Engineer: The target is an acyl carrier protein from Bauldia, with this sequence: MDTLGRVQKIIAEQLERPSDDVRPETRLENLGDSLDLIEVVYALEVEFKVDVPLNSKAPGESLDTVQDVARIIDRLVAEREAA

The starting design is a 92-residue minibinder: SNRAREKLKKLKFISIKLIDEFDELKEESDEDDKEIIEILIEVLSDIIDKIEEVLENGDGSDDELEEVIEEVRAILRVIVEIFIILIARNNN

This is the structural model for those sequences.
Amino acid sequence: MDTLGRVQKIIAEQLERPSDDVRPETRLENLGDSLDLIEVVYALEVEFKVDVPLNSKAPGESLDTVQDVARIIDRLVAEREAA
Amino acid sequence: SNRAREKLKKLKFISIKLIDEFDELKEESDEDDKEIIEILIEVLSDIIDKIEEVLENGDGSDDELEEVIEEVRAILRVIVEIFIILIARNNN
């Protein structure tokens, strides 16, 4: 399962949403409040073994959708492996 | 009981993460915002202490633990909204 698929699964499980609700284009604001999304961040840190700063958007990155989260996770994993 | 205790452990870790994020934000903040951040860090520390006390005592029913969980979540929602506001002010 690729990063996007793993992120989708974790979001659906954490927020107790049907898998069909959590698509790559689904907007994060439609899935939960800010605390709900921080709980998702914690679950993603455990899954991917990365630290996810709460202001984790790099210049030029979007943070609107589930796919955007997966891109940020890919970057953080790549940074961990290069260190 | 295990489920409620796991929720409390998660809320404790989130509170710790928020303290770390506020510490970093404080370094970039003006004096008025630093004062607000210091108050919020104290509240988060009190939440952590409360969670540790509840987990250590071990006697609560699932209903009592869920009540603490919901009270902590309500406080954390407010703190997170303030964090977002302060981030927006520092980016402007």

Where do they meet?

Analyst: Every structure and effect here is a prediction, with no binding measurements behind it. The site centres on a target helix running through S34 to E45, where L35, I38 and Y42 offer nonpolar surface among acidic residues, and on the following loop, which includes D51 to N55. The binder's helix 1 lies against the target's I38, E39, Y42 and that loop. Its helix 3 covers the target's D33 to I38 and also reaches L54 and N55.

Engineer: What does the swap E21H do, in the binder's helix 1?

Analyst: Predicted affinity stays about level. E21 rests against the target's P53 and L54 and hydrogen-bonds to the L54 backbone. Histidine keeps only the nonpolar contact with L54, and the binder's K17 loses its hold on the same loop. The binder's I14 gains the target's Y42, which may compensate. The starting design remains the incumbent.

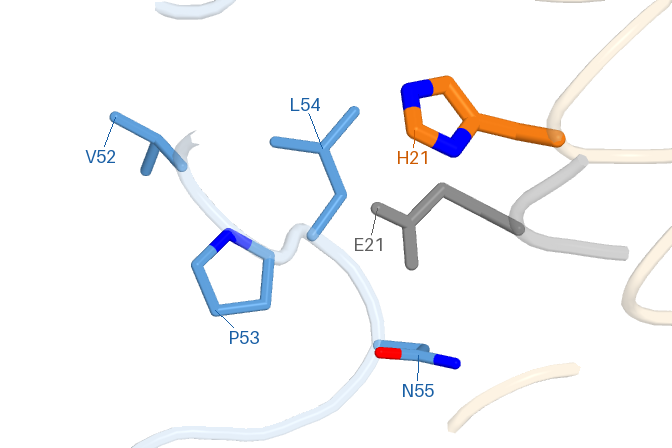
Position 21 in E21H beside the target's V52 to N55, with the old side chain gray, the new one orange and target residues blue. Throughout, dashed lines are the polar contacts of just the one model drawn; the description keeps to bonds found in a majority of the models.

Engineer: And K17R, one turn back along that helix?

Analyst: The predicted effect is neutral, so the swap is not kept. K17 forms salt bridges with the target's E45 and D51, hydrogen-bonds to the V52 backbone and touches L54. Arginine retains the E45 bridge but trades the loop for the target's Y42. The binder's I14 also shifts from I38 to Y42, and its E21 loses P53 and the backbone bond.

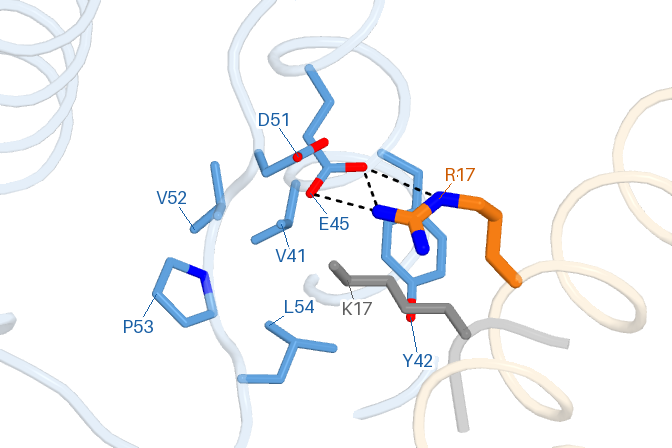
K17R with the target's Y42, E45 and D51 to L54.

Engineer: How about F13H, also in helix 1?

Analyst: It is expected to help, and this design becomes the incumbent. Both rings lie against the target's Y42, and the only other difference is a lost hydrogen bond from the binder's E81 to the target's S34. A smaller, more polar ring may suit that spot, but the contacts don't explain the gain.

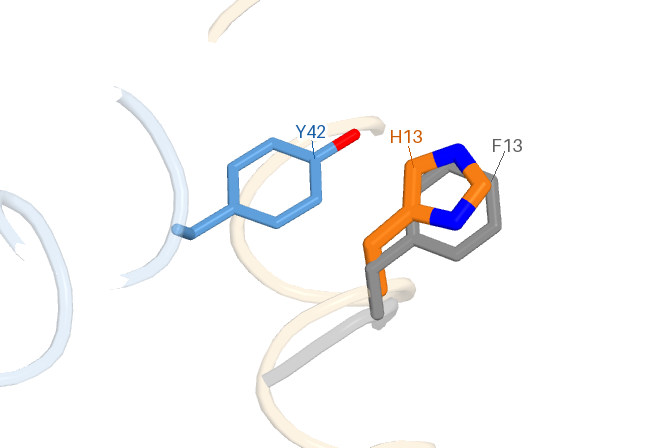
F13H next to the target's Y42.

Engineer: What happens with R77N, in the binder's helix 3?

Analyst: Predicted affinity falls sharply, and R77 stays. Arginine forms a salt bridge with the target's D33 and leans on L35. Asparagine still touches L35 and hydrogen-bonds to both D33 and the L35 backbone, but it is short and uncharged. Those neutral bonds seem a poor substitute for a charge pair on this acidic surface.

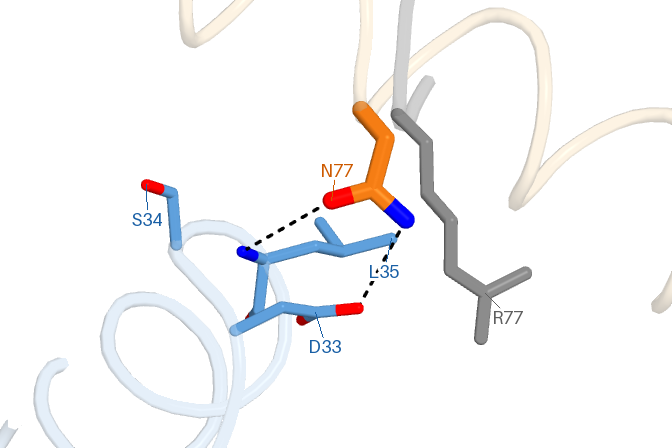
R77N with the target's D33, S34 and L35.

Engineer: What about K17R now that the incumbent has H13?

Analyst: Here it is predicted to impair binding, so lysine is retained. Arginine again bridges to the target's E45 and gives up D51, V52 and L54, this time without gaining Y42. Lysine's compact charged tip probably fits better between the target's helix and loop, and the earlier Y42 contacts may have offset the loss.

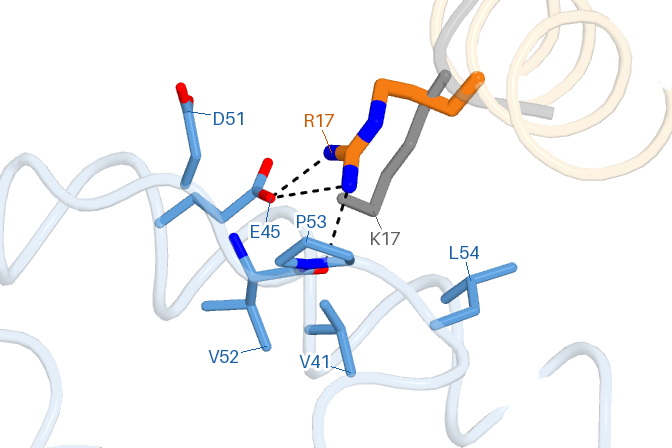
K17R among the target's V41, E45 and D51 to L54.

Engineer: What does E21R do?

Analyst: The predicted effect is strongly negative, and the incumbent stands. Arginine touches the target's L54 but loses P53 and the backbone bond. Glutamate can accept a hydrogen bond from a backbone NH, which arginine's side chain cannot. Yet histidine lost that bond at no clear cost, so the added length, or a positive charge near the binder's K17, may also matter.

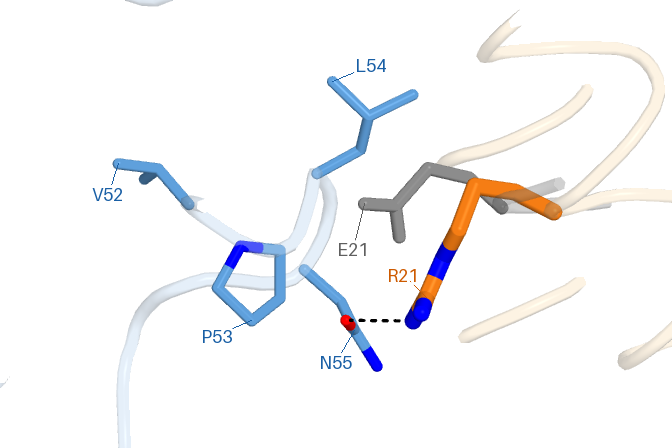
E21R facing the target's V52 to N55.

Engineer: And R3K+E21K+L25F, all in helix 1?

Analyst: Together they are expected to hurt badly, and none is kept. Position 3 loses its salt bridge with the target's E16, position 21 keeps only L54, and position 25 loses a faint contact with N55. The binder's K17 also lets go of V52 and L54. The pattern at 21 resembles E21R, but the blame cannot be pinned on one swap.

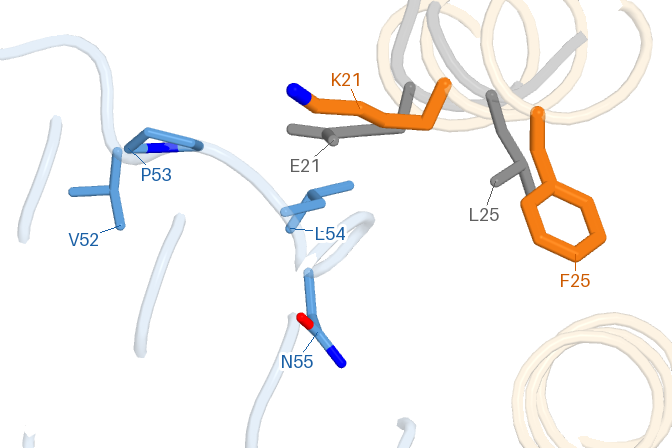
E21K and L25F near the target's V52 to N55.

Engineer: What about I84L, in helix 3?

Analyst: Predicted binding is essentially unchanged, as is the incumbent. Isoleucine only grazes the target's S34, and so does leucine. Rearranging a side chain of the same size seems to bring no new surface within reach.

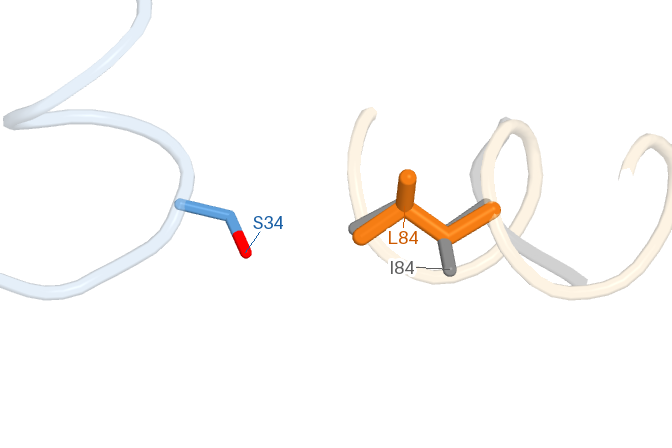
I84L beside the target's S34.

Engineer: How does E21F fare?

Analyst: It is predicted to impair binding severely and is dropped. The ring meets the target's I38 and L54, and new contacts appear elsewhere, including a hydrogen bond from the binder's H13 to the target's Y42. But P53 and the L54 backbone bond are lost. A bulky, wholly nonpolar group probably sits poorly against the loop's polar backbone, whatever else it touches.

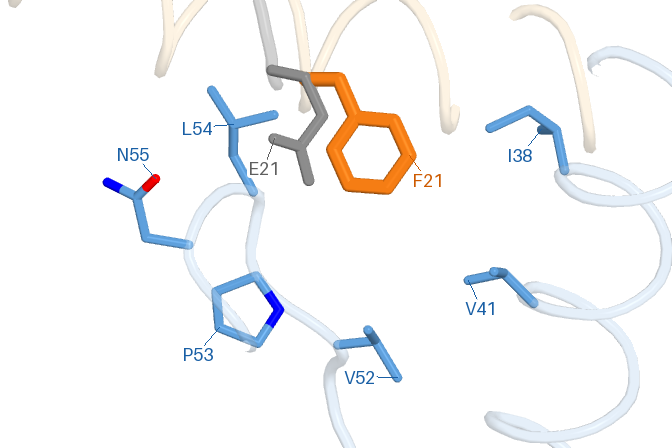
E21F with the target's I38, V41 and V52 to N55.

Engineer: And I87V, near the end of helix 3?

Analyst: The predicted effect is negligible, so the incumbent holds. Valine sits against the target's N55 as isoleucine does, and the binder's E81 regains its bond to the target's S34. Isoleucine's extra carbon appears dispensable.

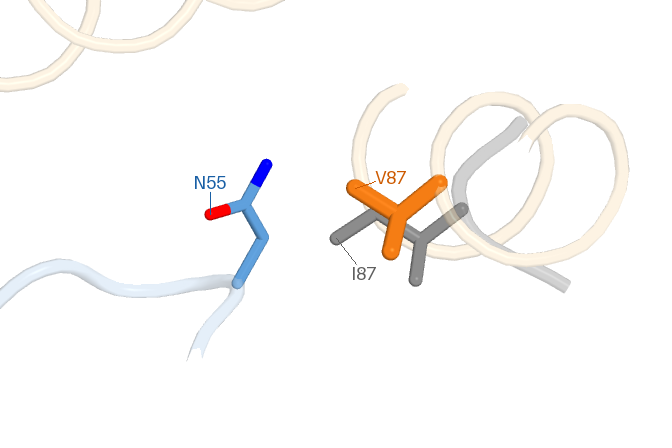
I87V against the target's N55.

Engineer: What does K10M do in helix 1?

Analyst: Predicted affinity rises, giving a new incumbent with M10 and H13. In the previous incumbent, K10 touches the target's Y42 and forms no salt bridge. Methionine lies across both Y42 and E39. The position seems to call for nonpolar contact, which methionine supplies without a charge that must be kept solvated.

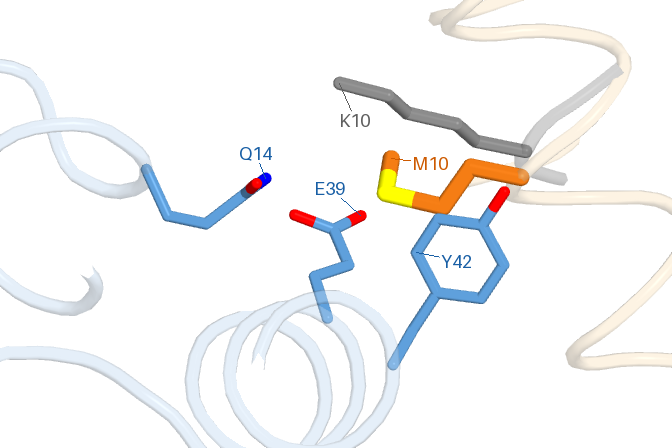
K10M with the target's Q14, E39 and Y42.

Engineer: What about I84F?

Analyst: It is expected to make little difference and is not adopted in this round. Phenylalanine turns the glancing contact with the target's S34 into a fuller one, but a small polar serine probably offers an aromatic ring little to bury.

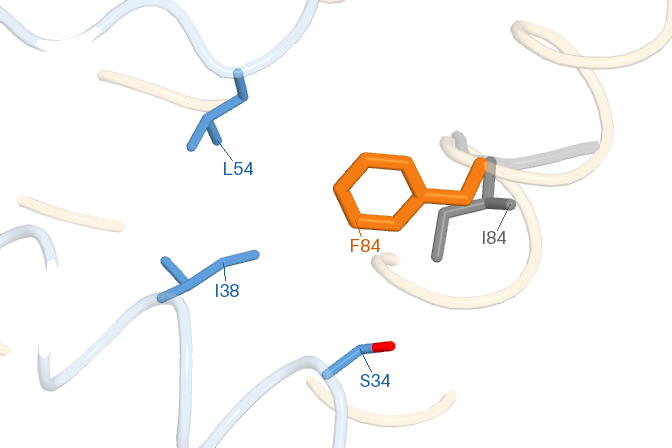
I84F near the target's S34, I38 and L54.

Engineer: And the combination K7Y+I84F+I87V?

Analyst: It is predicted to improve binding, and all three swaps enter the incumbent. In helix 1, K7 has no lasting contact with the target, whereas tyrosine lies against E39 and hydrogen-bonds to it. F84 now reaches the target's nonpolar I38 and L54, and V87 stays on N55. The binder's E28 gains a salt bridge with the target's K57, though its R73 loses D36 and its R77 loses L35. I84F and I87V were each neutral alone, which makes Y7 a plausible contributor, but K7Y is not isolated and the new position of F84 may count too.

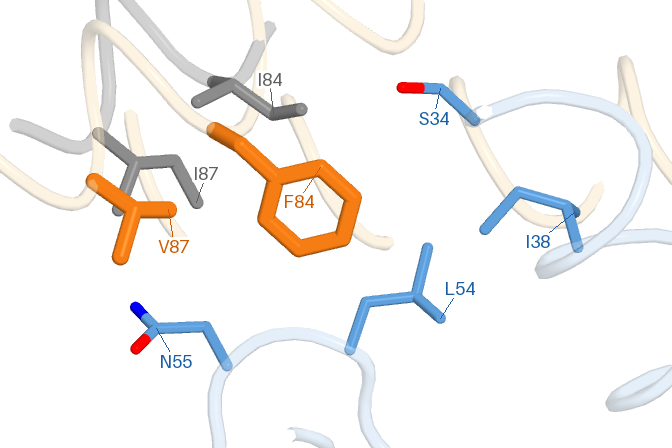
I84F and I87V with the target's S34, I38, L54 and N55.

Engineer: What happens with E28S, in helix 1?

Analyst: That swap is expected to hurt, so E28 stays. Serine, short and neutral, loses the salt bridge with the target's K57. The binder's R73 and R77 recover D36 and L35, apparently without making up for it. This suggests the charge pair at the rim is useful.

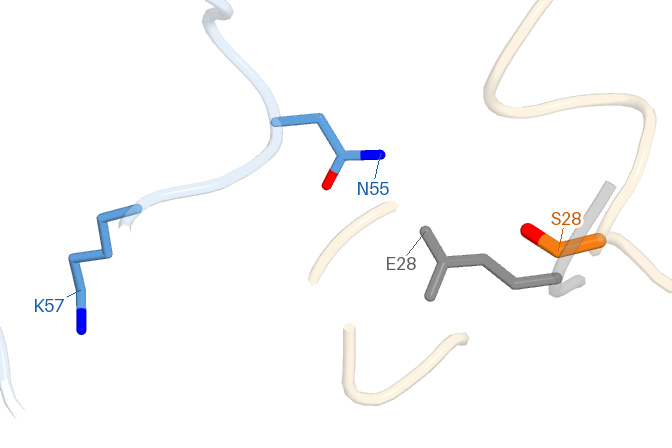
E28S near the target's N55 and K57.

Engineer: How about E21K+L76F+F84Y?

Analyst: Predicted affinity drops steeply, and the set is discarded. Lysine at 21 again loses the target's P53 and the L54 backbone bond. F76, in helix 3, touches L35 as leucine does. Y84 hydrogen-bonds to the L54 backbone but leaves I38. The earlier rounds make E21K a likely culprit, though the three effects cannot be separated.

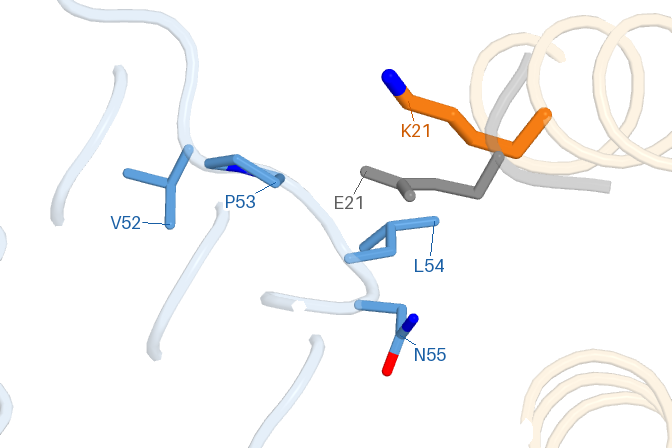
E21K opposite the target's V52 to N55.

Engineer: And Y7L+L76F+N91D?

Analyst: The predicted effect is negative, so the incumbent is unchanged. Leucine at 7 has no hydroxyl and loses the target's E39 altogether. F76 stays on L35, while D91, at the binder's tail, loses a marginal contact with N55. The binder's F84 also slips off the target's I38. This fits a useful role for Y7 without proving one.

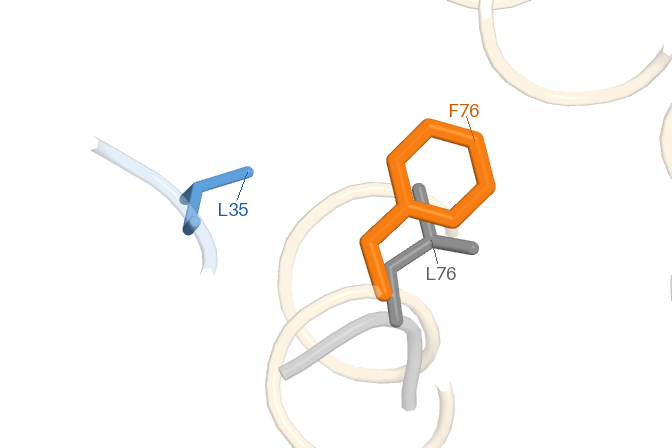
L76F against the target's L35.

Engineer: Which design comes out best overall?

Analyst: The one carrying K7Y+K10M+F13H+I84F+I87V. It is predicted to bind far better than the start, and its interface is modelled with confidence. Its sequence is: SNRAREYLKMLKHISIKLIDEFDELKEESDEDDKEIIEILIEVLSDIIDKIEEVLENGDGSDDELEEVIEEVRAILRVIVEIFFILVARNNN

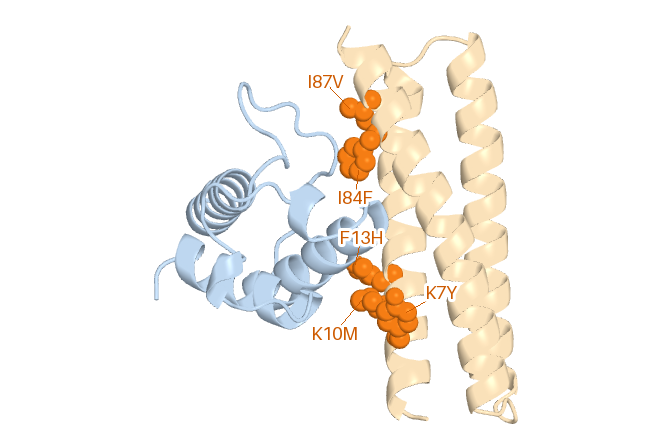
The whole final complex, with the target pale blue, the binder pale orange and side chains that differ from the start as orange spheres.

Engineer: So what does this target want from a binder?

Analyst: The predictions favor nonpolar cover flanked by well-placed charges. The binder's I14, L76, V80, F83 and F84 cover the target's L35, I38 and L54, although I14, V80 and F83 are never varied. Against the target's Y42, methionine is preferred to lysine at binder position 10 and histidine to phenylalanine at 13. Tyrosine at 7 pairs with the target's E39, with support only from combined swaps, and either valine or isoleucine serves at 87.

For charge, the predictions favor the binder's K17 at the target's E45 and D51, R77 at D33, and E28 at K57. They also favor keeping the binder's E21 at the target's L54 backbone, with histidine tolerated in the starting design. They argue against long cationic or bulky nonpolar side chains at 21, arginine at 17, and short neutral replacements at 28 and 77.